The target is a bacterial RloB-like protein.

Target sequence: MPEKRHFKTRKRVSGVRDPKLIIIAAEGARTERTYFEDMASPGYFYNPRIHVEVLERDATHSAPEAVLQSLDEFYRQYQLKEQDELWLVLDTDRWGTAKLAGIATLCYQKGYLMAASNPCFELWLLLHLRSLDGYSVETLDDFRINRKTGDRTRLERELLALLGEYNKAAPKTEAFLPHVGVAIERARALDIHSEDRWPQDLGTRVYLLAEHIMEREPRVV

Starting binder sequence: MSLEEEEERYYEEAHQFFQGLRQQARALAEALGGTPELKAAAKRIVEEINRREDAVILASAEVFDAIFEREERKNPGSMSLFARLRLGLRPDR

Co-folded model of the target and the binder:
Amino acid sequence: MPEKRHFKTRKRVSGVRDPKLIIIAAEGARTERTYFEDMASPGYFYNPRIHVEVLERDATHSAPEAVLQSLDEFYRQYQLKEQDELWLVLDTDRWGTAKLAGIATLCYQKGYLMAASNPCFELWLLLHLRSLDGYSVETLDDFRINRKTGDRTRLERELLALLGEYNKAAPKTEAFLPHVGVAIERARALDIHSEDRWPQDLGTRVYLLAEHIMEREPRVV
Amino acid sequence: MSLEEEEERYYEEAHQFFQGLRQQARALAEALGGTPELKAAAKRIVEEINRREDAVILASAEVFDAIFEREERKNPGSMSLFARLRLGLRPDR
């Protein structure tokens, strides 16, 4: 584009405005995509003034830097308006503090929003079903470690136990999305140091992204 | 130790230093009674610490970028992960 960096409003129909863009790049390939696409659908929290776009990932790269690169590529292809948002969604359990700190600084520099989950996105999903108050100290420590045994992490096993099924490649979002309001409250209660750039203990910042998607009057069918 | 490993260690150490400052601000608010006003003040201090951390890391990155660009000319493929991410924002793409 010439000298302007903002998204140009393309003329289409008189009186039609371009929606606010919420662009999401997620570390996970299918779980997060399915969740956010369904959340923004007419069955749940569709808002014609907001367009939620979950960026396609290169299946060969899963590192946080690859997710950041997809936001950079989108940003270079479009002139975004000031109200538009680019979100990086990632898990803390895959990366060391050095990578998280560097990525957080890059997000600050680039004006991207970071929604990290400690240890991973499945904690956000669990909060749709239960608060952490009902778990023993030993179980909460197991969640912090989130050890993979066979095909499943500890949090994936908890979701399986509560729901009777859980397939991260094709999650059934009807188990979660009716409860997003209570998940937000539970996540906010866990986020006792909300000014930290990411949760240093069990917690998730995905609730902030969810609130931004739901900001306008959603059209629930 | 590679330059990439040295840069990563620097960011880790910087994070730990600034995390210590954030924890100190919160501890002060609690020691003075932990009122909503004091917690709001601690939040503002933490937000300033975050801005300072970002500024220090970005300034440090300029030094690492200069070193890695020099080393990349001598030894192609030596550029660090963070240097490559920073250059990905360059409009030469």

All structures and effects on binding described here are computational predictions, not measurements.

## R26P

Predicted binding strength for the R26P mutant is lower than for the starting design. In binder helix 1, R26 hydrogen-bonds to target H193 and forms salt bridges with E195 and D196 in the same acidic loop. The mutant cannot be placed reliably on the target, plausibly because proline removes the charge and disrupts the helix.

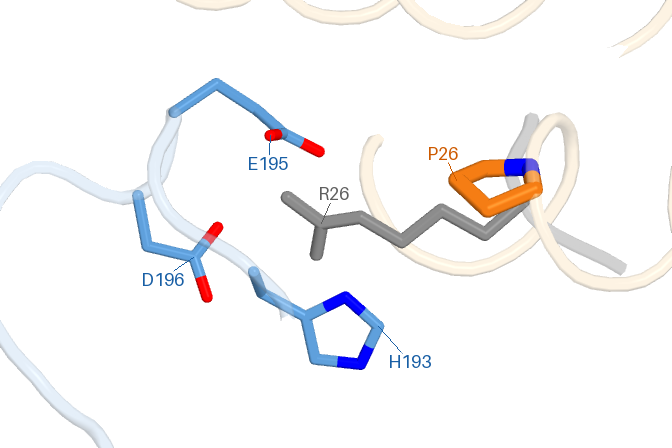
R26P overlaid on the earlier pose, with the old side chain gray, the new one orange and target H193, E195 and D196 blue. Only one of the repeated predictions is pictured each time, with dashes for its possible hydrogen bonds; the text follows the consensus of the predictions, so the two can differ.

## H15M, Q19Y, L81H and L85H

Together, H15M, Q19Y, L81H and L85H leave the binder weaker in the prediction. Beforehand, binder H15 rests against target T97, A101 and W198, Q19 grazes the target loop, and both helix 3 leucines meet target E65, with L85 also reaching L68, Q69 and L106. No dependable pose emerges, and no single substitution can be blamed.

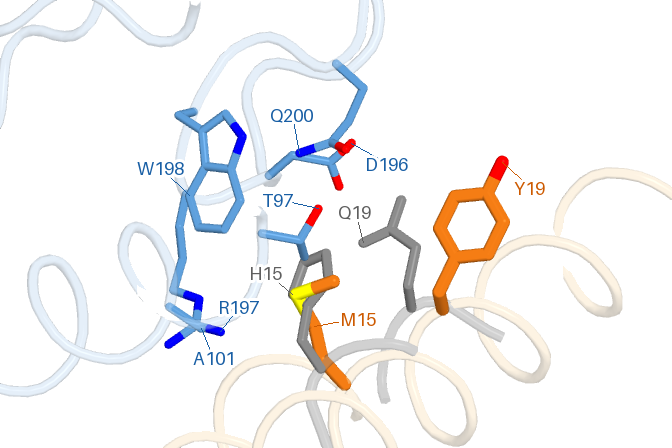
H15M and Q19Y near target T97, A101, D196, W198 and Q200.

## D54F

Built from the starting design, the D54F mutant is predicted to bind neither more strongly nor more weakly. In binder helix 2, D54 hydrogen-bonds to target T105 and pairs with R197. Phenylalanine retains only the contact with target Y108, suggesting that those polar interactions are dispensable.

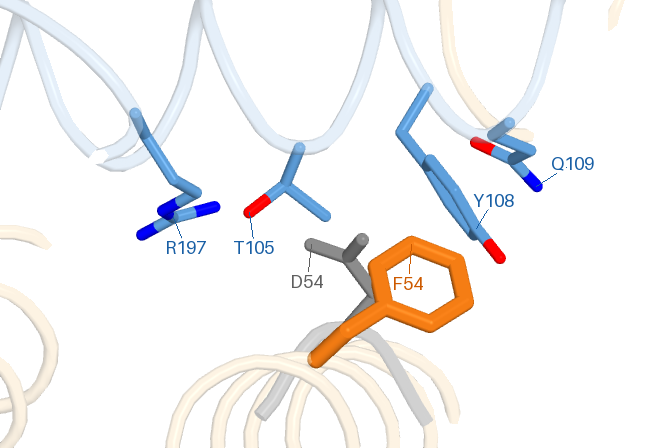
D54F beside target T105, Y108, Q109 and R197.

## V46A

V46A is a probable large improvement in binding. Valine and alanine at this helix 2 position both touch target E195, so the contacts do not explain the gain. Alanine's smaller size or greater helix propensity may help. V46A is carried forward in the running best.

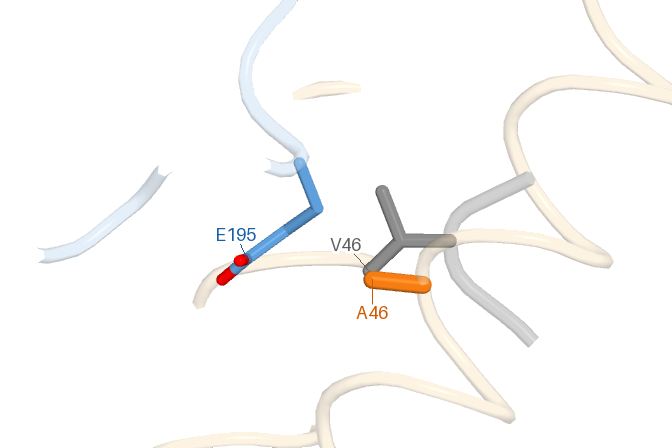
V46A next to target E195.

## E47R

E47R appears inconsequential for predicted binding. Neither glutamate nor arginine at this helix 2 position contacts the target consistently, which may explain why reversing the charge matters little. The running best is unchanged.

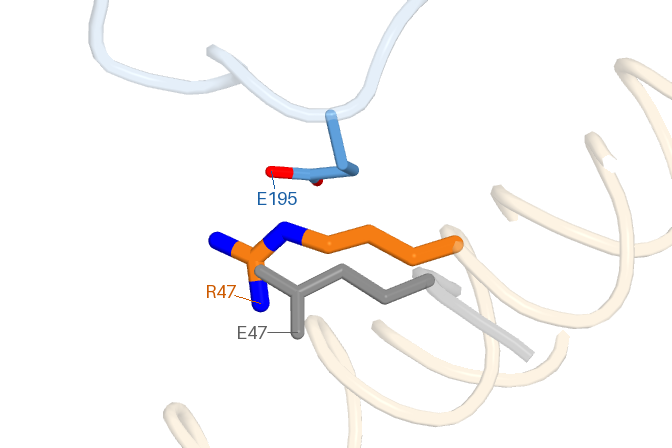
E47R shown with target E195.

## I57F

Following I57F, the binder is expected to bind as strongly as before. Both side chains lie against target T105 from binder helix 2, while binder F82 loses contact with target L106. The larger ring brings no evident advantage and is not adopted here.

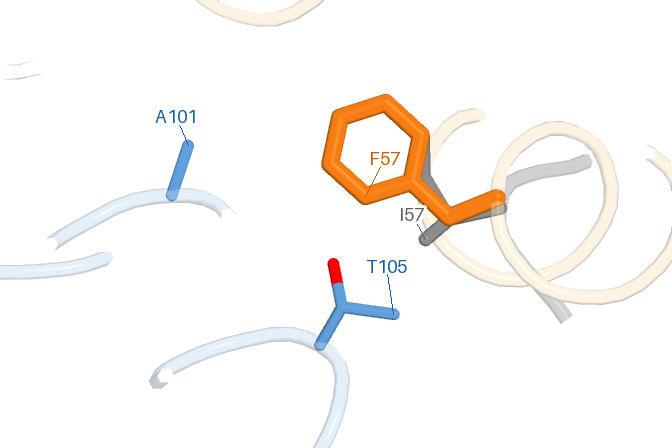
I57F beside target A101 and T105.

## E72S

Computed binding strength for the E72S mutant is far higher than for the running best. Neither residue at this helix 2 position holds a target contact, but the pose shifts. Binder E8 and Y11 now meet target A98, and binder D54 gains a hydrogen bond to T105. Binder H15, L58 and L85 lose contact with target A101, Y108 and Q69, respectively. The benefit is presumably indirect, and E72S joins V46A in the running best.

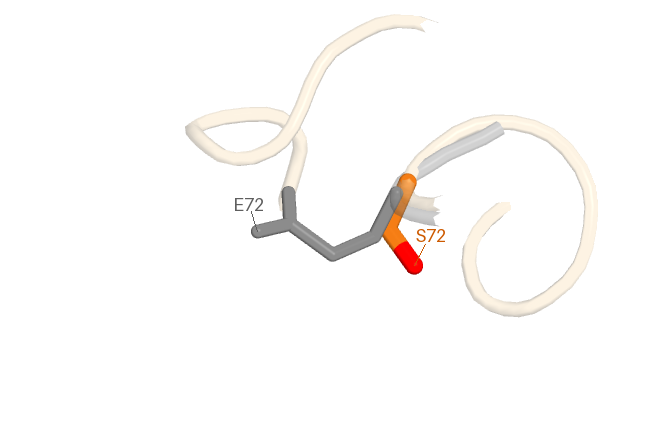
E72S with the old binder overlaid on the new pose and no target residue near enough to draw.

## H15Y, E47R, I57F and P91D

H15Y, E47R, I57F and P91D together yield a stronger predicted binder. Binder Y15 keeps histidine's contacts with target T97 and W198, adds A101 and hydrogen-bonds to Q200. Binder F57 now covers target A101 as well as T105. Where P91 had no stable contact, D91 forms a salt bridge with target K99, although it also approaches the like-charged E65. Binder R47 remains unengaged.

E47R and I57F were each neutral on an earlier background, but the source of this gain is not isolated. All four substitutions enter the running best.

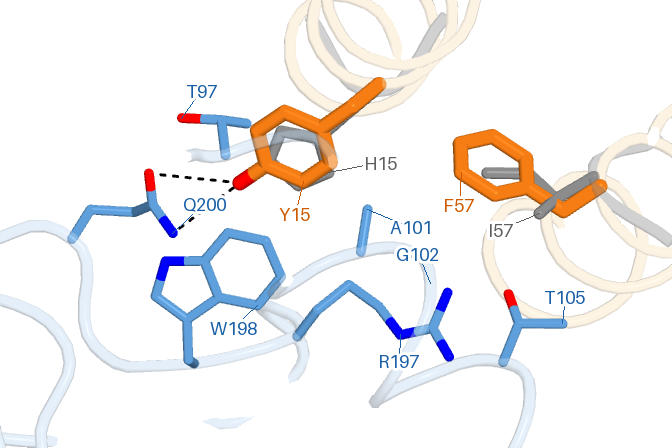
H15Y and I57F among target T97, A101, T105, W198 and Q200.

## K43H, F82I, L85F and L89V

Built from the running best, the mutant with K43H, F82I, L85F and L89V is modelled as much the weaker binder. Binder K43 hydrogen-bonds to target S194 and pairs with E195, whereas the largely uncharged histidine merely touches E195. Binder I82 loses phenylalanine's contact with target T105, and F85 gains target P64 and K99 but leaves G102. Binder position 89 stays marginal. The lost salt bridge and altered helix 3 packing are both plausible causes.

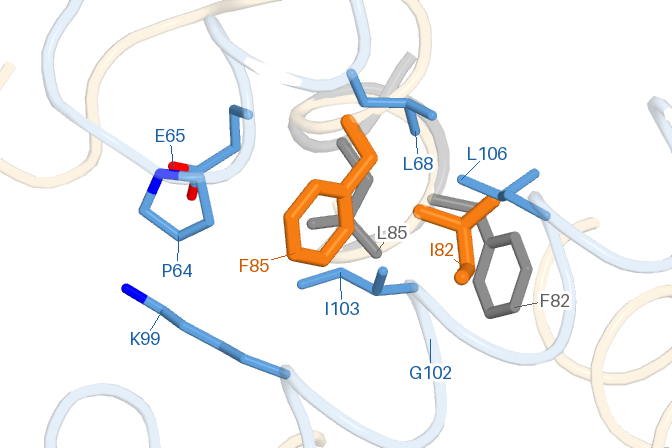
L85F and F82I against target P64, E65, K99, G102, I103 and L106.

## Q19R, N50S, D54W and L87Q

Combining Q19R, N50S, D54W and L87Q gives a large predicted impairment. Binder position 19 loses its hydrogen bond to target D196, and position 87 loses its backbone hydrogen bond to target Q69. Binder S50 still bonds to the backbone of target E195 but no longer reaches R197. Binder W54 spreads over target A104, T105, Y108 and R197 without aspartate's polar interactions. Since D54F shed those harmlessly, tryptophan's bulk or the other substitutions are likelier causes.

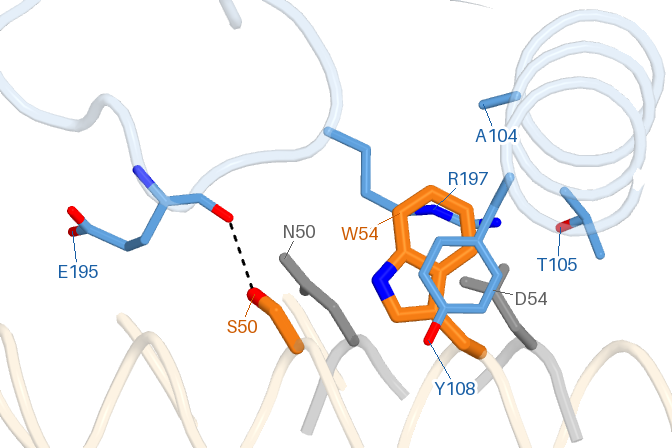
D54W and N50S with target A104, T105, Y108, E195 and R197.

## D54A

D54A appears to make no difference to computed binding. Alanine gives up the hydrogen bond to target T105 and the salt bridge with R197 but still touches Y108, which binder R51 now also meets. As with D54F, the aspartate seems unnecessary, though the running best retains it.

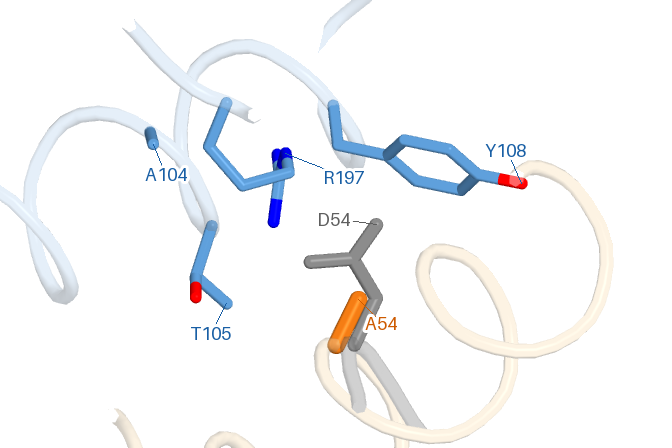
D54A near target A104, T105, Y108 and R197.

## Q19Y, R26Y, F82S and L89Y

Following Q19Y, R26Y, F82S and L89Y, the binder is predicted to bind far more weakly. Binder Y26 hydrogen-bonds to target D196 but lacks arginine's salt bridges to the acidic loop. Binder F82 covers target G102, T105 and L106, whereas the small, polar serine only brushes L106. Binder Y19 trades a hydrogen bond for packing, and position 89 remains peripheral. Lost charge pairing and lost hydrophobic surface may both contribute.

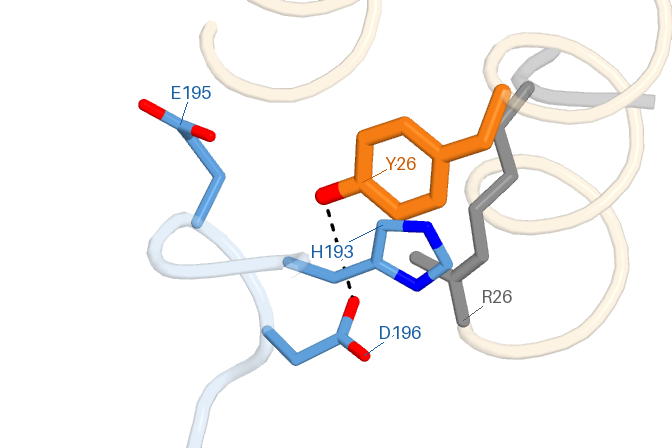
R26Y facing target H193, E195 and D196.

## F57L, L85F, L89P and R90K

With F57L, L85F, L89P and R90K, modelled binding strength is lower than for the running best. Binder L57 preserves the contacts with target A101 and T105, F85 adds target L68 and K99, and P89 settles against target E65. However, binder K90 lacks arginine's hydrogen bond to target S62, binder R86 releases target L106 and Q109, and the D91 salt bridge disappears. The added packing apparently fails to offset these losses.

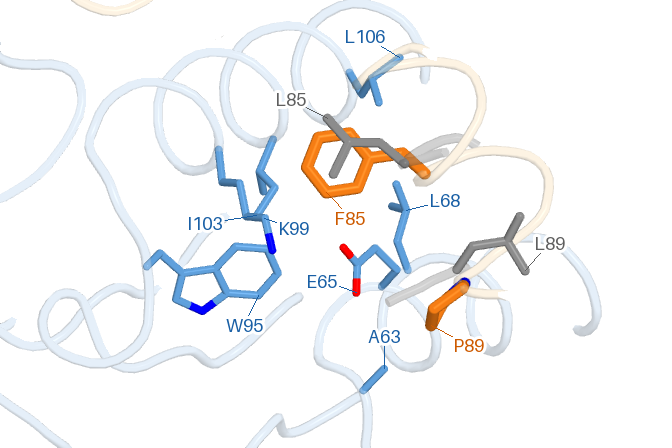
L85F and L89P near target E65, L68, K99, I103 and L106.

## F82P

F82P leaves the binder much weaker in the prediction. Proline holds none of phenylalanine's contacts with target G102, T105 and L106, and the pose shifts. Binder L81 parts from target A98, and binder L85 from G102 and I103. Loss of the ring and distortion of helix 3 could each be responsible.

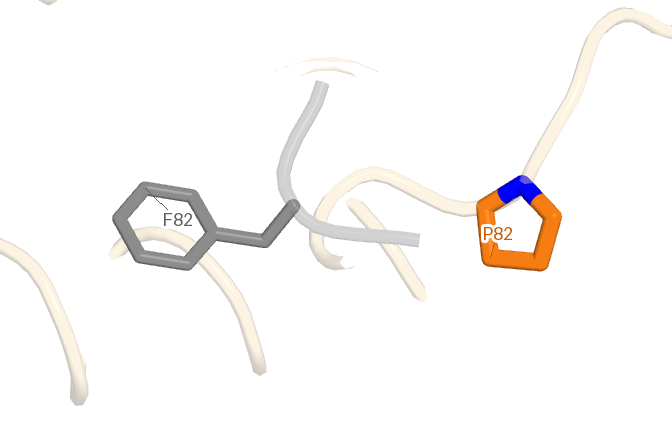
F82P with the old binder superimposed on the new pose and no target residue within drawing range.

## L87G

Made from the running best, the L87G mutant is computed to be neither stronger nor weaker. Binder L87 hydrogen-bonds to target Q69 through its backbone. Glycine only grazes that residue, but the backbone of binder R84 takes over the bond, which may compensate. The substitution is not kept.

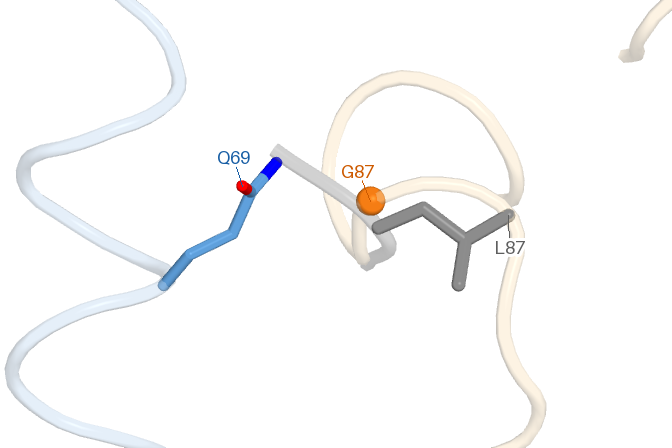
L87G beside target Q69.

## Y15E

Y15E is a probable wash for predicted binding. Glutamate maintains tyrosine's contacts with target T97, A101 and W198, and exchanges the hydrogen bond to Q200 for a salt bridge with R197. An aromatic ring thus seems optional here, although Y15 stays in the running best.

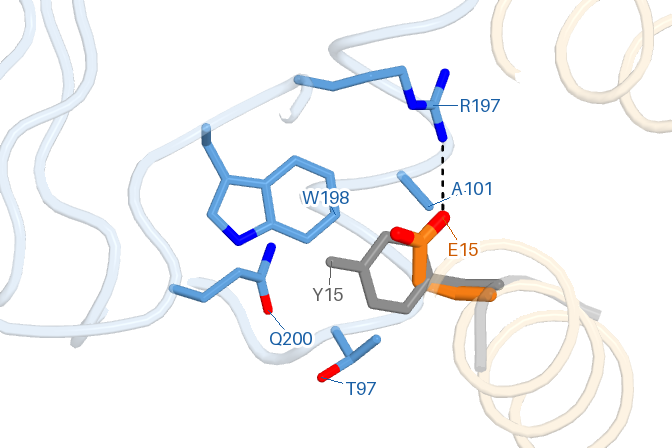
Y15E among target T97, A101, R197, W198 and Q200.

## R22W

R22W appears detrimental to modelled binding. In binder helix 1, R22 lies against target R197 despite their like charges. Tryptophan instead touches target E195 and hydrogen-bonds to D196, while binder K43 loses its hydrogen bond to target S194. These mixed changes do not clearly explain the decline.

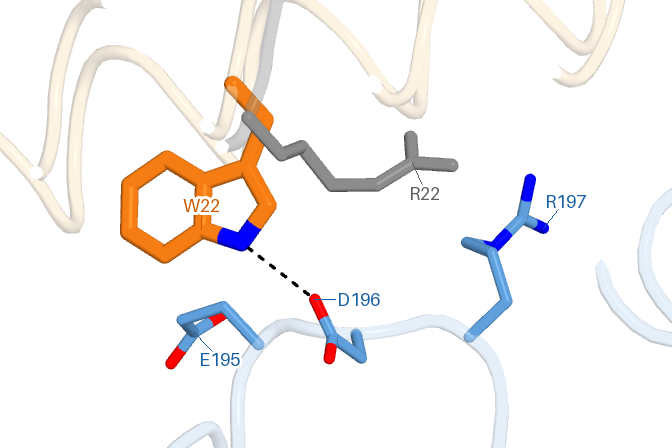
R22W near target E195, D196 and R197.

## R84P

Following R84P, the binder is expected to bind more weakly. Binder R84 scarcely reaches target E65, and proline gains a backbone hydrogen bond to target Q69. However, binder F82, L85 and R86 lose their respective contacts with target T105, G102 and Q109, suggesting that proline disturbs the seating of helix 3.

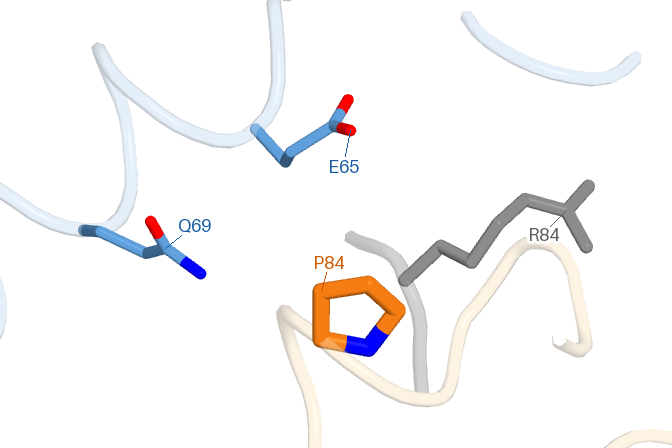
R84P with target E65 and Q69.

## Final design and target preferences

The best design overall carries H15Y, V46A, E47R, I57F, E72S and P91D. It is predicted to bind far better than the starting design, with a confidently modelled interface.

Final binder sequence: MSLEEEEERYYEEAYQFFQGLRQQARALAEALGGTPELKAAAKRIAREINRREDAVFLASAEVFDAIFERESRKNPGSMSLFARLRLGLRDDR

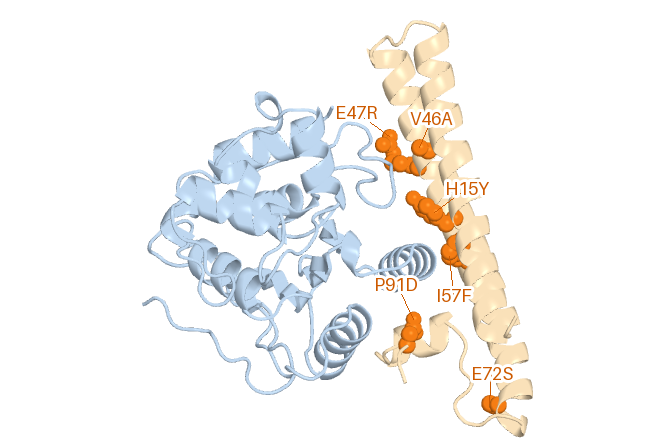
The final complex, with the target pale blue, the binder pale orange and side chains that differ from the start as orange spheres.

The predictions favor a binder that engages both the target's acidic loop and its neighboring helices. At the loop, positively charged binder R26 and K43 pair with target E195, R26 also pairs with D196, and binder Q19 and N50 supply hydrogen bonds. Mutants replacing these residues fare worse, though always with proline or other substitutions involved. On the helical surface from target A101 to L106, the favored design places hydrophobic F57, F82 and L85, and every mutant lacking F82 fares far worse.

Alanine at binder position 46 and serine at 72 give the clearest individual predicted gains, although neither adds a contact of its own. Position 15 accepts tyrosine or glutamate, 54 accepts aspartate, alanine or phenylalanine, 57 accepts isoleucine or phenylalanine, and 87 tolerates glycine. The predictions argue against tryptophan at binder position 22 and against proline at the helical positions 26, 82 and 84.